The target is the toxin HicA from an Actinomycetes bacterium: MKKIEKSLRNLRNNPENAQFAELLAVCVYFFGKPHRHGGSHIVFRTGLLEDPRIVIQARGKSAMGYQVRQLLMLIDKMERDSSHD

The starting binder is an antibody Fv: VH: DVQLQESGPSLVKPSQTLSLTCSVTGDSITSGDWSWIRKFPGNRLEYMGYVGYDGDTYYNPSLKSRISITRDTSKNQYYLDLNSVTTEDTATYYCANLPLGYWGQGTLVTVSA VL: DIVLTQSPATLSVTPGNSVSLSCRASQSFFVILHWYQQKSHESPRLLIKYKRKRESGIPSRFSGSGSGTDFTLSINSVETEDFGMYFCQQLFQQLYTFGGGTKLEIK

This is the structural model for those sequences.
């Protein structure tokens, strides 16, 4: 099983308690090198018109749950046929 | 509506620097990422890189020792410099905003002695 | 790095017939695949984004399908205006990669 598929499953199963390191790893896998903005915020370019950037930040060792959900929604959109872009 | 227009020389000698300008109207170049792409004789497309909304850049690794993409936000223009060209750099060069699906008309640059 | 392999290189078709154009990716897990058309002396035109979503103004005879590493652009009932080059394009980790193209020509 690919490591990224396991990470995505973990994030989907429990977004509110996700580890920041795991959220970061998934973002790096899909979007490549991050861009720093404002020190504590990490920014990724997505290449998508509707969601051109994703911003993440740690809360201690934890990811912020809403950022995990935003990432998962974006990934789901990219994997599905959508009539509402 | 966003429009992109390439300009620059159509003929460049080997070992020189190829320099092109993309003029953008209808949107600010600080609103997105702005790219250069080229099409070789034989119809192969190659992504060259972008300059971002914040001035950061990305270059295709195959070109990174030779390529520079810069911008002038006051003129709403961005630029391609490709150093040390050879005849294999002969191509049609496009500027583009790829997420929006907007491309310039393209400009043919021939590298010849 | 991701390689997109398009086949066939040239496809000859009589107008009114249907065709399928293939794009195969060297990597099974990537996020964005688009299809472009480029007619002679024109800039590339985005047809399909996100594998299946037709752009505004694109006729319904164009459709995209596929998953994993195998993707298809289908053109039902080809019209004379459809002849030209077709490219698949993907974005992964900030690098855009194009396939080698399929030339659609009149039989």
């Amino acid at each position: 099983m690919k490591k990224i598929e396991k990470s995505l499953r973990n994030l989907r199963n429990n977004p509110e308690n996700a580890q920041f390191a795991e959220l970061l790893a998934v973002c790096v896998y899909f979007f490549g090198k991050p861009h720093r903005h404002g020190g504590s915020h990490i920014v990724f370019r997505t290449g998508l018109l509707e969601d051109p950037r994703i911003v993440i930040q740690a809360r201690g060792k934890s990811a912020m749950g809403y950022q995990v959900r935003q990432l998962l929604m974006l990934i789901d959109k990219m994997e599905r046929d959508s009539s509402h872009d | 509506d966003v429009q992109l227009q390439e300009s620059g020389p159509s003929l460049v000698k080997p070992s020189q620097t190829l320099s092109l300008t993309c003029s953008v109207t209808g949107d600010s170049i600080t609103s997105g990422d702005w790219s250069w792409i080229r099409k070789f004789p034989g119809n192969r497309l190659e992504y060259m890189g972008y300059v971002g909304y914040d001035g950061d850049t990305y270059y295709n690794p195959s070109l990174k020792s030779r390529i520079s993409i810069t911008r002038d936000t006051s003129k709403n223009q961005y630029y391609l410099d490709l150093n040390s060209v050879t005849t294999e750099d002969t191509a049609t060069y496009y500027c583009a905003n790829l997420p929006l699906g907007y491309w310039g008309q393209g400009t043919l640059v021939t590298v010849s002695a | 790095d991701i390689v997109l392999t398009q086949s066939p290189a040239t496809l000859s078709v009589t107008p009114g017939n249907s065709v399928s154009l293939s794009c195969r990716a060297s990597q099974s897990f990537f996020v964005i695949l688009h299809w472009y058309q480029q007619k002679s002396h024109e800039s590339p035109r985005l047809l399909i984004k996100y594998k299946r979503k037709r752009e505004s103004g694109i006729p319904s005879r164009f459709s995209g399908s596929g998953s994993g590493t195998d993707f298809t652009l289908s053109i039902n009932s080809v019209e004379t205006e459809d002849f030209g080059m077709y490219f698949c394009q993907q974005l992964f980790q900030q690098l855009y990669t194009f396939g080698g193209g399929t030339k659609l020509e009149i039989k």

Residues are numbered sequentially along each chain, not by an antibody convention. Binder residues carry the label VH or VL, and unlabelled residues belong to the target. Nothing here has been assayed: all structures and all effects on binding are model predictions.

The site has three parts. Strands present His35, Arg45 and Arg53 to the VH domain. A loop running from Thr46 to Leu49 lies against both domains. Helical segments around Tyr29 and Met78 face VL. Each variant is built on the current lead, initially the starting Fv, and compared with it.

## Variant 1: VL position 31

VL Val31, in CDR-L1, only grazes Met78 and is mutated to Ile. The mutation is predicted to leave the binder no more or less sticky toward the target.

The isoleucine makes no steady contact. In this pose its extra methyl group apparently has nothing to rest against. The starting Fv remains the lead.

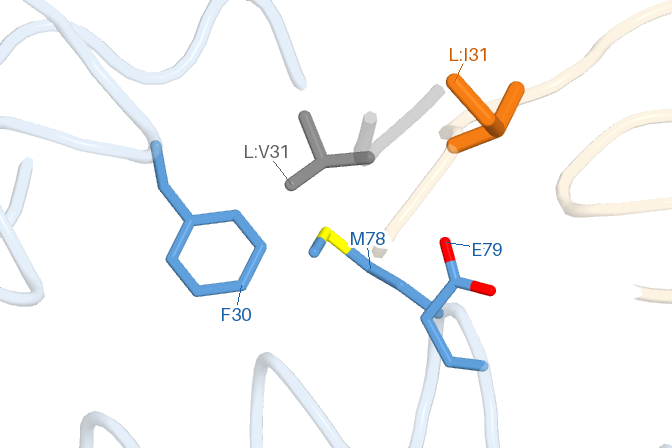
VL Val31 to Ile is shown with Phe30, Met78 and Glu79, with the old side chain in gray, the new one in orange and target residues in blue. The close-ups each come from a single predicted structure, whose polar contacts are dashed; a bond that most other predictions lack is treated as absent in the text.

## Variant 2: VL position 94

VL Gln94, in CDR-L3, hydrogen bonds to the backbone of Lys33 and is mutated to Leu. In predicted binding, the variant matches the current lead.

The leucine cannot make that side-chain bond and instead packs against Arg45 and Thr46. Elsewhere, VL Tyr50 meets Lys77, VL Arg52 meets Ser82, and VL Tyr96 bonds to the Gly47 backbone. These gains may simply offset the lost bond, and the mutation is not kept.

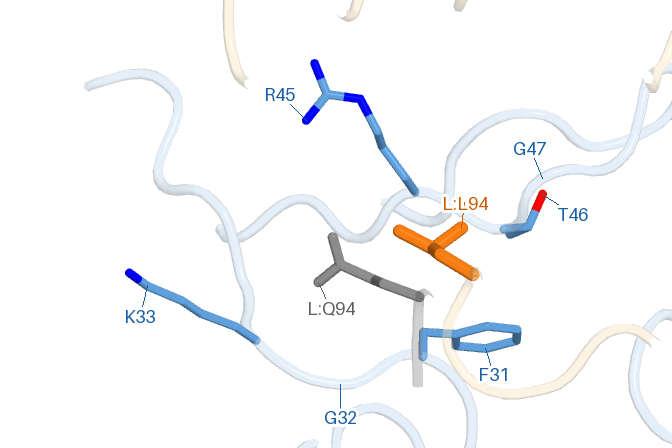
VL Gln94 to Leu is shown with nearby target residues, including Lys33, Arg45 and Thr46.

## Variant 3: VH 99, VL 30 and VL 32

The mutations are VH Pro99 to Leu, VL Phe30 to Tyr and VL Ile32 to Tyr. The proline, in CDR-H3, rests on Leu49. In CDR-L1, the phenylalanine brushes Glu79 and the isoleucine packs against Leu48 and Met78. The prediction for this set is a gain in binding.

The pose shifts. VH Leu99 covers Gly47 as well as Leu49, and VL Tyr30 lies against Phe30, Glu79 and Ser82. VL Tyr32 retains Leu48 and Met78, adds Thr46 and Gly47, and hydrogen bonds to the Thr46 backbone. VL Val31 now reaches Asp81 and Ser82, while VL Tyr50 bonds to the Gly47 backbone. In exchange, VH Leu100 leaves Leu49, VL Phe29 leaves Ile4, and VL Lys49 loses a salt bridge to Glu50.

A closer fit around the target loop is a plausible explanation, since tyrosine can both cover nonpolar surface and bond to exposed backbone. No single mutation can take the credit, and all three pass into the new lead.

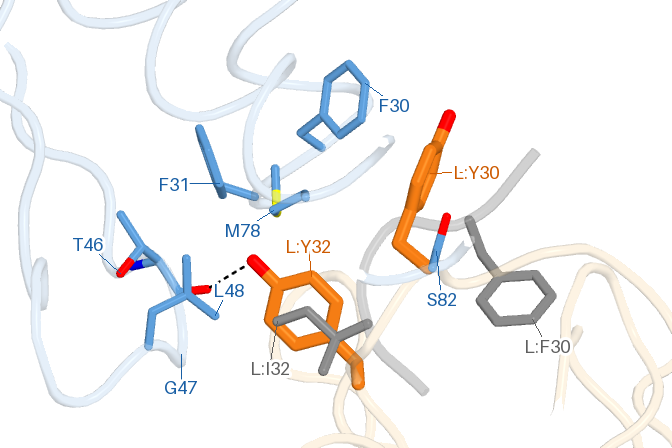
VL Ile32 to Tyr and VL Phe30 to Tyr are shown with Phe30, the Thr46 to Leu48 loop segment, Met78 and Ser82.

## Variant 4: VL position 92

VL Phe92, in CDR-L3, packs against the target's Phe30 in the current lead and is mutated to Met. The variant is modelled as a severely compromised binder.

The complex can no longer be placed with confidence, so there are no new contacts to read. Methionine is hydrophobic but flexible, which suggests that the flat, rigid ring matters beside Phe30. VL Phe92 stays.

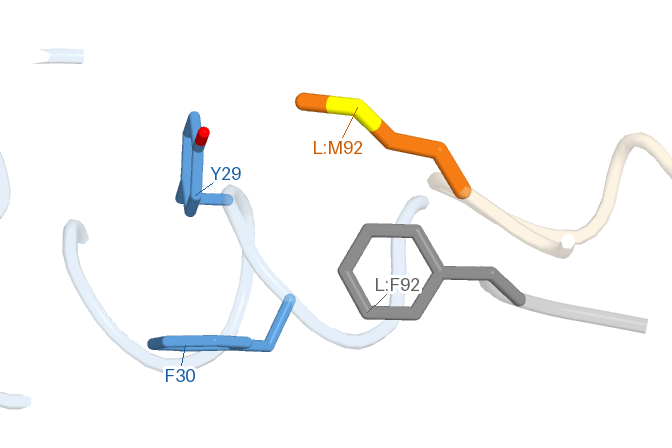
VL Phe92 to Met is shown with Tyr29 and Phe30.

## Variant 5: VH 56, VH 99 and VL 30

This variant combines VH Asp56 to Thr, VH Leu99 to Tyr and VL Tyr30 to Gln. The aspartate, in CDR-H2, hydrogen bonds to His35 and lies against it. The leucine covers Gly47 and Leu49, and the tyrosine contacts Phe30, Glu79 and Ser82. With these mutations, binding is expected to be much poorer.

No reliable pose emerges. The set removes a charge near the basic strands, puts a bulkier group against the loop and takes a ring away from the helices. Any of these could be responsible, and none is kept.

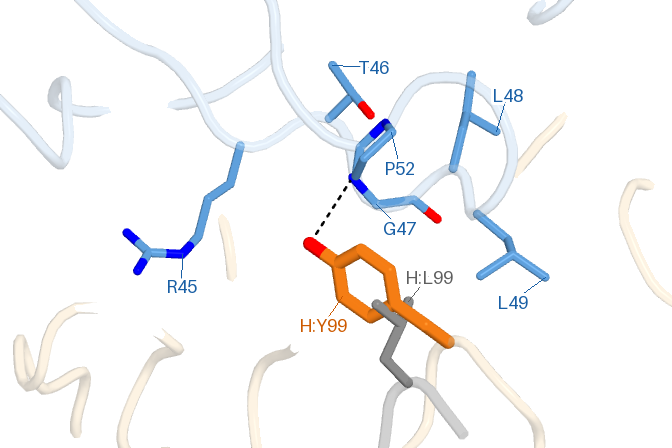
VH Leu99 to Tyr is shown with the target segment from Arg45 to Leu49 and with Pro52.

## Variant 6: VL position 31

VL Val31, which now packs against Asp81 and Ser82, is mutated to Ile. The mutation is predicted to render the binder stickier toward the target.

The isoleucine holds both contacts and adds the hydrophobic side chain of Met78. The same mutation is neutral in variant 1, so the intervening shift in pose has probably brought the helix within reach of one more methyl group. The value of a mutation depends on its background. This variant becomes the lead.

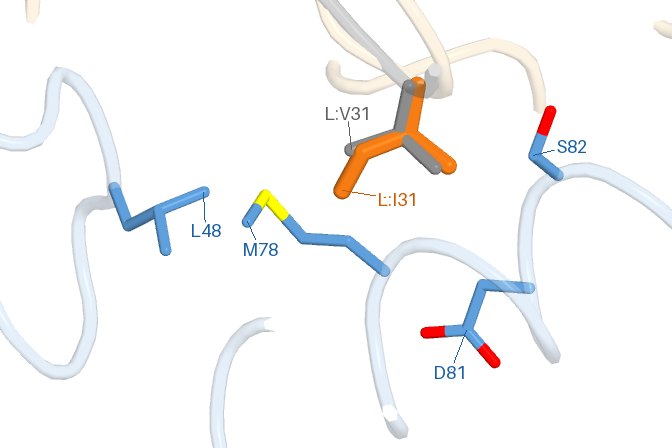
VL Val31 to Ile is shown with Leu48, Met78, Asp81 and Ser82.

## Variant 7: VL position 32

VL Tyr32 bonds to the Thr46 backbone and packs against Gly47, Leu48 and Met78. It is mutated to Leu. In computed binding, the variant falls far short of the current lead.

The leucine still touches Gly47 and Leu48 but loses the hydrogen bond and Met78. Neighbouring contacts also disappear: VL Ile31 with Asp81, VL Tyr50 with Gly47, and a bond from VL Lys51 to the Asp81 backbone. The tyrosine seems to bridge loop and helix in a way that a shorter side chain without a hydroxyl cannot, and it is retained.

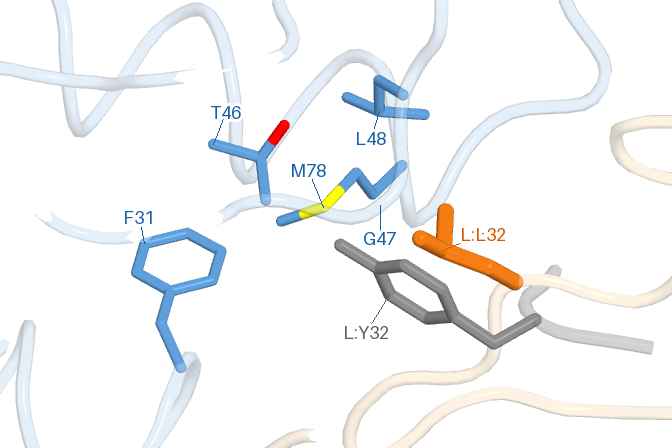
VL Tyr32 to Leu is shown with Phe31, Thr46, Gly47, Leu48 and Met78.

## Variant 8: VH 99, VL 50 and VL 94

The mutations are VH Leu99 to Glu, VL Tyr50 to Asn and VL Gln94 to Lys. The leucine and the CDR-L2 tyrosine both cover Gly47, Leu48 and Leu49, and the tyrosine also bonds to the backbone of Gly47 and Leu49. The glutamine bonds to the Phe31 backbone and rests on Arg45. The prediction is a large loss of binding.

The model finds no dependable arrangement for the complex. Charged or small polar groups are probably poor partners for the leucine-rich loop, and a lysine near Arg45 could add repulsion. These effects cannot be separated, and the lead is unchanged.

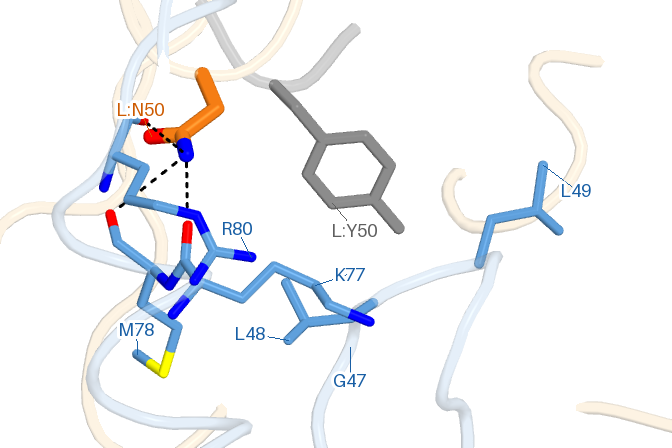
VL Tyr50 to Asn is shown with Gly47, Leu48, Leu49, Lys77, Met78 and Arg80.

## Variant 9: VH 101, VL 52 and VL 91

Here VH Gly101 goes to Ser, VL Arg52 to Ser and VL Leu91 to Asn. The glycine has no steady target contact. The arginine, in CDR-L2, forms a salt bridge with Asp81, bonds to the His84 backbone and lies against Asp85. The leucine, in CDR-L3, packs against Gly47. The variant is modelled as an improved binder.

Neither serine holds a contact, and the asparagine only skims Gly47. Elsewhere, VH Asp54 gains a hydrogen bond to His37, and VH Asp56 trades its bond to His35 for a salt bridge with Arg45. VL Gln94 loses its bond to Phe31. Contacts at the mutated positions do not explain the gain, though a better seating of CDR-H2 on the strands might. All three mutations enter the new lead.

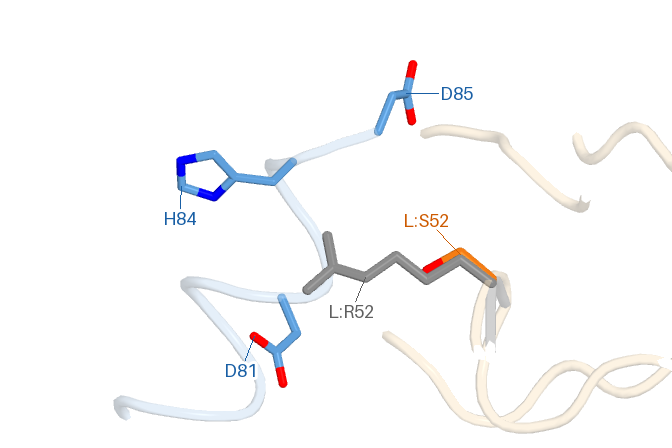
VL Arg52 to Ser is shown with Asp81, His84 and Asp85.

## Variant 10: VL position 95

VL Leu95, in CDR-L3, has no lasting contact with the target and is mutated to Lys. Binding is expected to be comparable.

The lysine likewise finds no partner, which probably explains why the new charge is tolerated. A close approach between the like charges of VL Lys53 and Lys77 disappears, without evident benefit. The mutation is not kept.

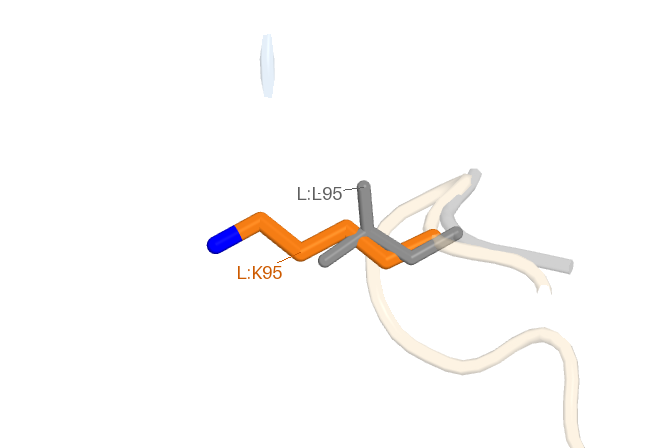
VL Leu95 to Lys is shown, with no target residue near enough to be drawn.

## Variant 11: VH 32, VH 98 and VL 95

This variant combines VH Gly32 to Asn, VH Leu98 to Gln and VL Leu95 to Lys. Of the old residues, only VH Leu98 reaches the target, with a glancing contact to Arg45. The set is predicted to make the binder neither more nor less sticky.

None of the new side chains engages the target. VH Asp54 stops packing against His37, VH Leu99 leaves Gly47, and VL Lys53 again parts from Lys77. The mutated positions appear peripheral, and the lead stands.

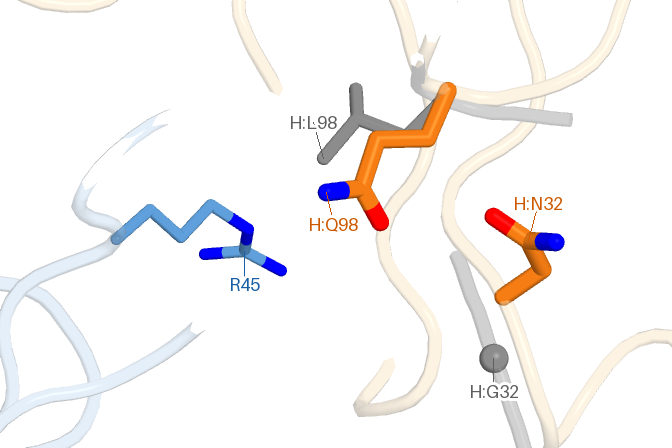
VH Leu98 to Gln and VH Gly32 to Asn are shown with Arg45.

## Variant 12: VH 50, VL 32 and VL 93

The mutations are VH Tyr50 to Asp, VL Tyr32 to Ile and VL Gln93 to Trp. VH Tyr50 lies against Arg45 and hydrogen bonds to it. VL Tyr32 bonds to Thr46 and covers Gly47, Leu48 and Met78, while VL Gln93 bonds to the Tyr29 backbone. In predicted binding, the variant badly underperforms the current lead.

Its pose is too uncertain to interpret. Although isoleucine occupies VL position 32 in the starting Fv, variant 7 suggests that the present pose depends on tyrosine there. Losing the ring beside Arg45 or crowding Tyr29 could also contribute. The set is discarded.

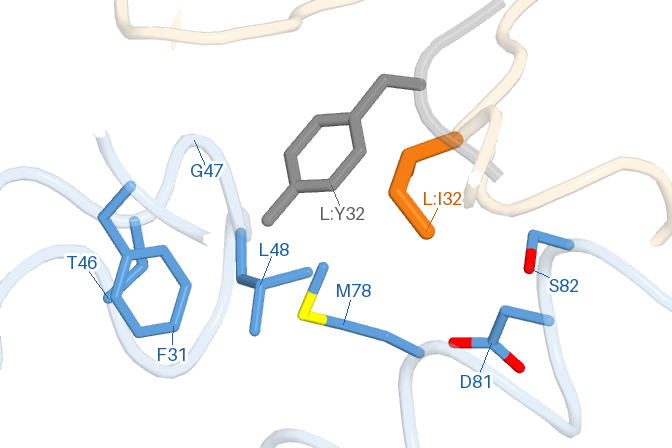
VL Tyr32 to Ile is shown with nearby target residues, including Thr46, Gly47, Leu48 and Met78.

## Variant 13: VH position 32

VH Gly32, in CDR-H1, makes no steady target contact and is mutated to Asn on its own. The prediction is essentially no change in binding.

The asparagine also stays clear of the target, although VL Gln94 loses a bond to the Arg45 backbone. As in variant 11, the position seems to have room for a side chain but nothing for it to bind. The glycine is retained.

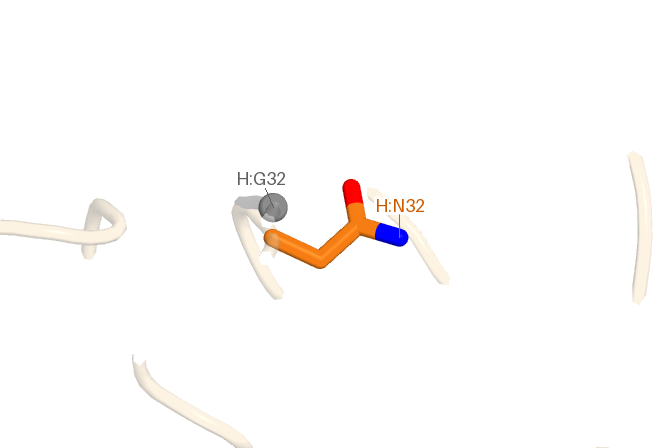
VH Gly32 to Asn is shown, with no target residue within drawing range.

## Variant 14: VL position 49

VL Lys49, a framework residue, makes only marginal contact with the target's Leu49 and is mutated to Met. The variant is modelled as a binder equivalent to the current lead.

The methionine forms no steady contact, and the approach of VL Lys53 to Lys77 is again lost. The lysine gave up its salt bridge to Glu50 in variant 3, so removing its charge presumably costs little. The lead is unchanged.

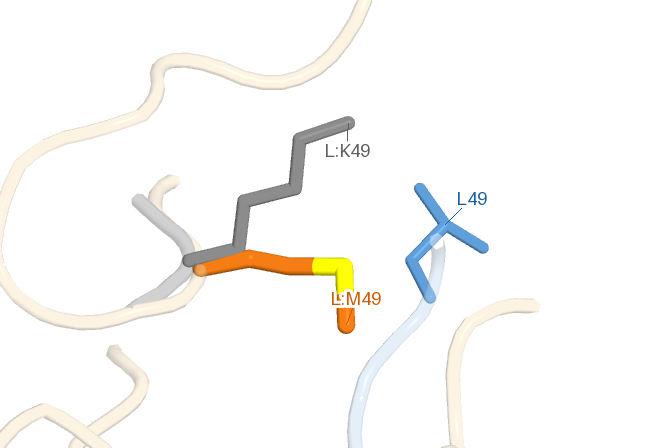
VL Lys49 to Met is shown with the target's Leu49.

## Variant 15: VL 32, VL 51 and VL 92

This variant combines VL Tyr32 to Trp, VL Lys51 to Ile and VL Phe92 to Met. The tyrosine bonds to Thr46 and packs against Gly47, Leu48 and Met78. The lysine bonds to the backbone of Asp81, Ser82 and His84, and the phenylalanine rests on Phe30. With these mutations, binding is expected to be far poorer.

No trustworthy pose is found. VL Phe92 to Met is damaging by itself in variant 4 and may suffice here, so the other two cannot be judged separately. Still, tryptophan lacks the tyrosine hydroxyl, and isoleucine cannot replace the lysine's hydrogen bonds at the end of the helix. None is kept.

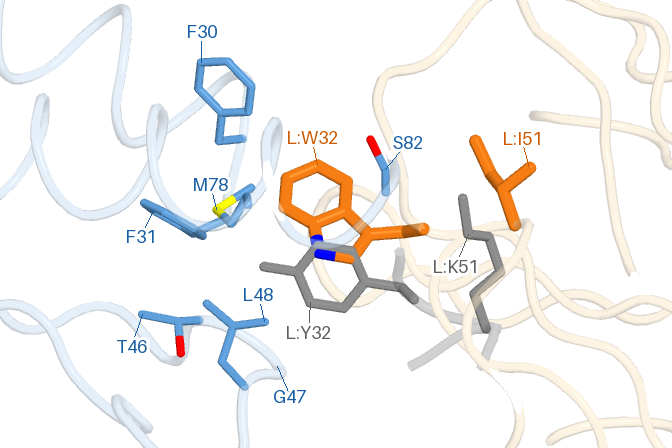
VL Tyr32 to Trp and VL Lys51 to Ile are shown with nearby target residues, including Thr46, Leu48, Met78 and Ser82.

## What the target asks of a binder

The best design overall is variant 9: VH: DVQLQESGPSLVKPSQTLSLTCSVTGDSITSGDWSWIRKFPGNRLEYMGYVGYDGDTYYNPSLKSRISITRDTSKNQYYLDLNSVTTEDTATYYCANLLLSYWGQGTLVTVSA VL: DIVLTQSPATLSVTPGNSVSLSCRASQSFYIYLHWYQQKSHESPRLLIKYKSKRESGIPSRFSGSGSGTDFTLSINSVETEDFGMYFCQQNFQQLYTFGGGTKLEIK

It carries VH Leu99 and Ser101, together with VL Tyr30, Ile31, Tyr32, Ser52 and Asn91. Its interface is modelled with confidence, and its predicted binding is far better than that of the starting Fv.

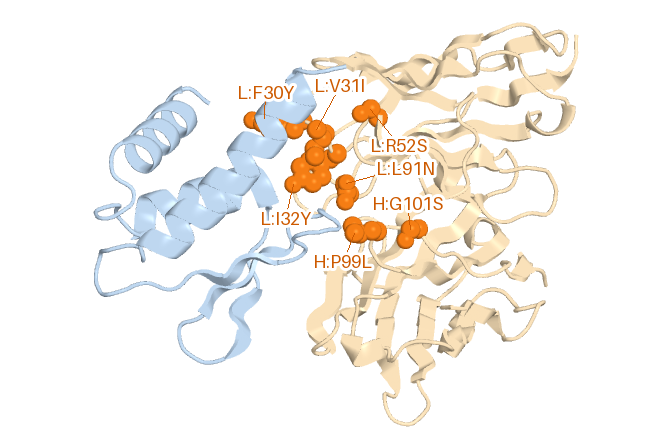
The final complex is shown with the target in pale blue, the binder in pale orange and the side chains that differ from the start as orange spheres.

On the strands, the predictions favor acidic and aromatic partners. VH Asp33 and Asp56 form salt bridges with Arg45, VH Tyr50 and Tyr53 pack against it, and VH Asp54 bonds to His35 and His37. On the loop from Thr46 to Leu49, they favor nonpolar cover combined with hydrogen bonds to the backbone, supplied by VH Leu99, VL Tyr32 and VL Tyr50. At the helices, they favor the rings of VL Phe92 and Tyr30 against Phe30, and VL Ile31 against Met78. VL Gln93 and Lys51 add backbone bonds at Tyr29 and around Ser82.

Single mutations give the firmest guidance: keep tyrosine at VL 32 and phenylalanine at VL 92, where aliphatic replacements are predicted to be very costly, and prefer isoleucine to valine at VL 31 in this pose. Combined mutations argue, less directly, against placing charged or small polar groups where VH Leu99 and VL Tyr50 cover the loop. The changes tried at VH 32, VH 98, VL 49 and VL 95 offer no predicted gain.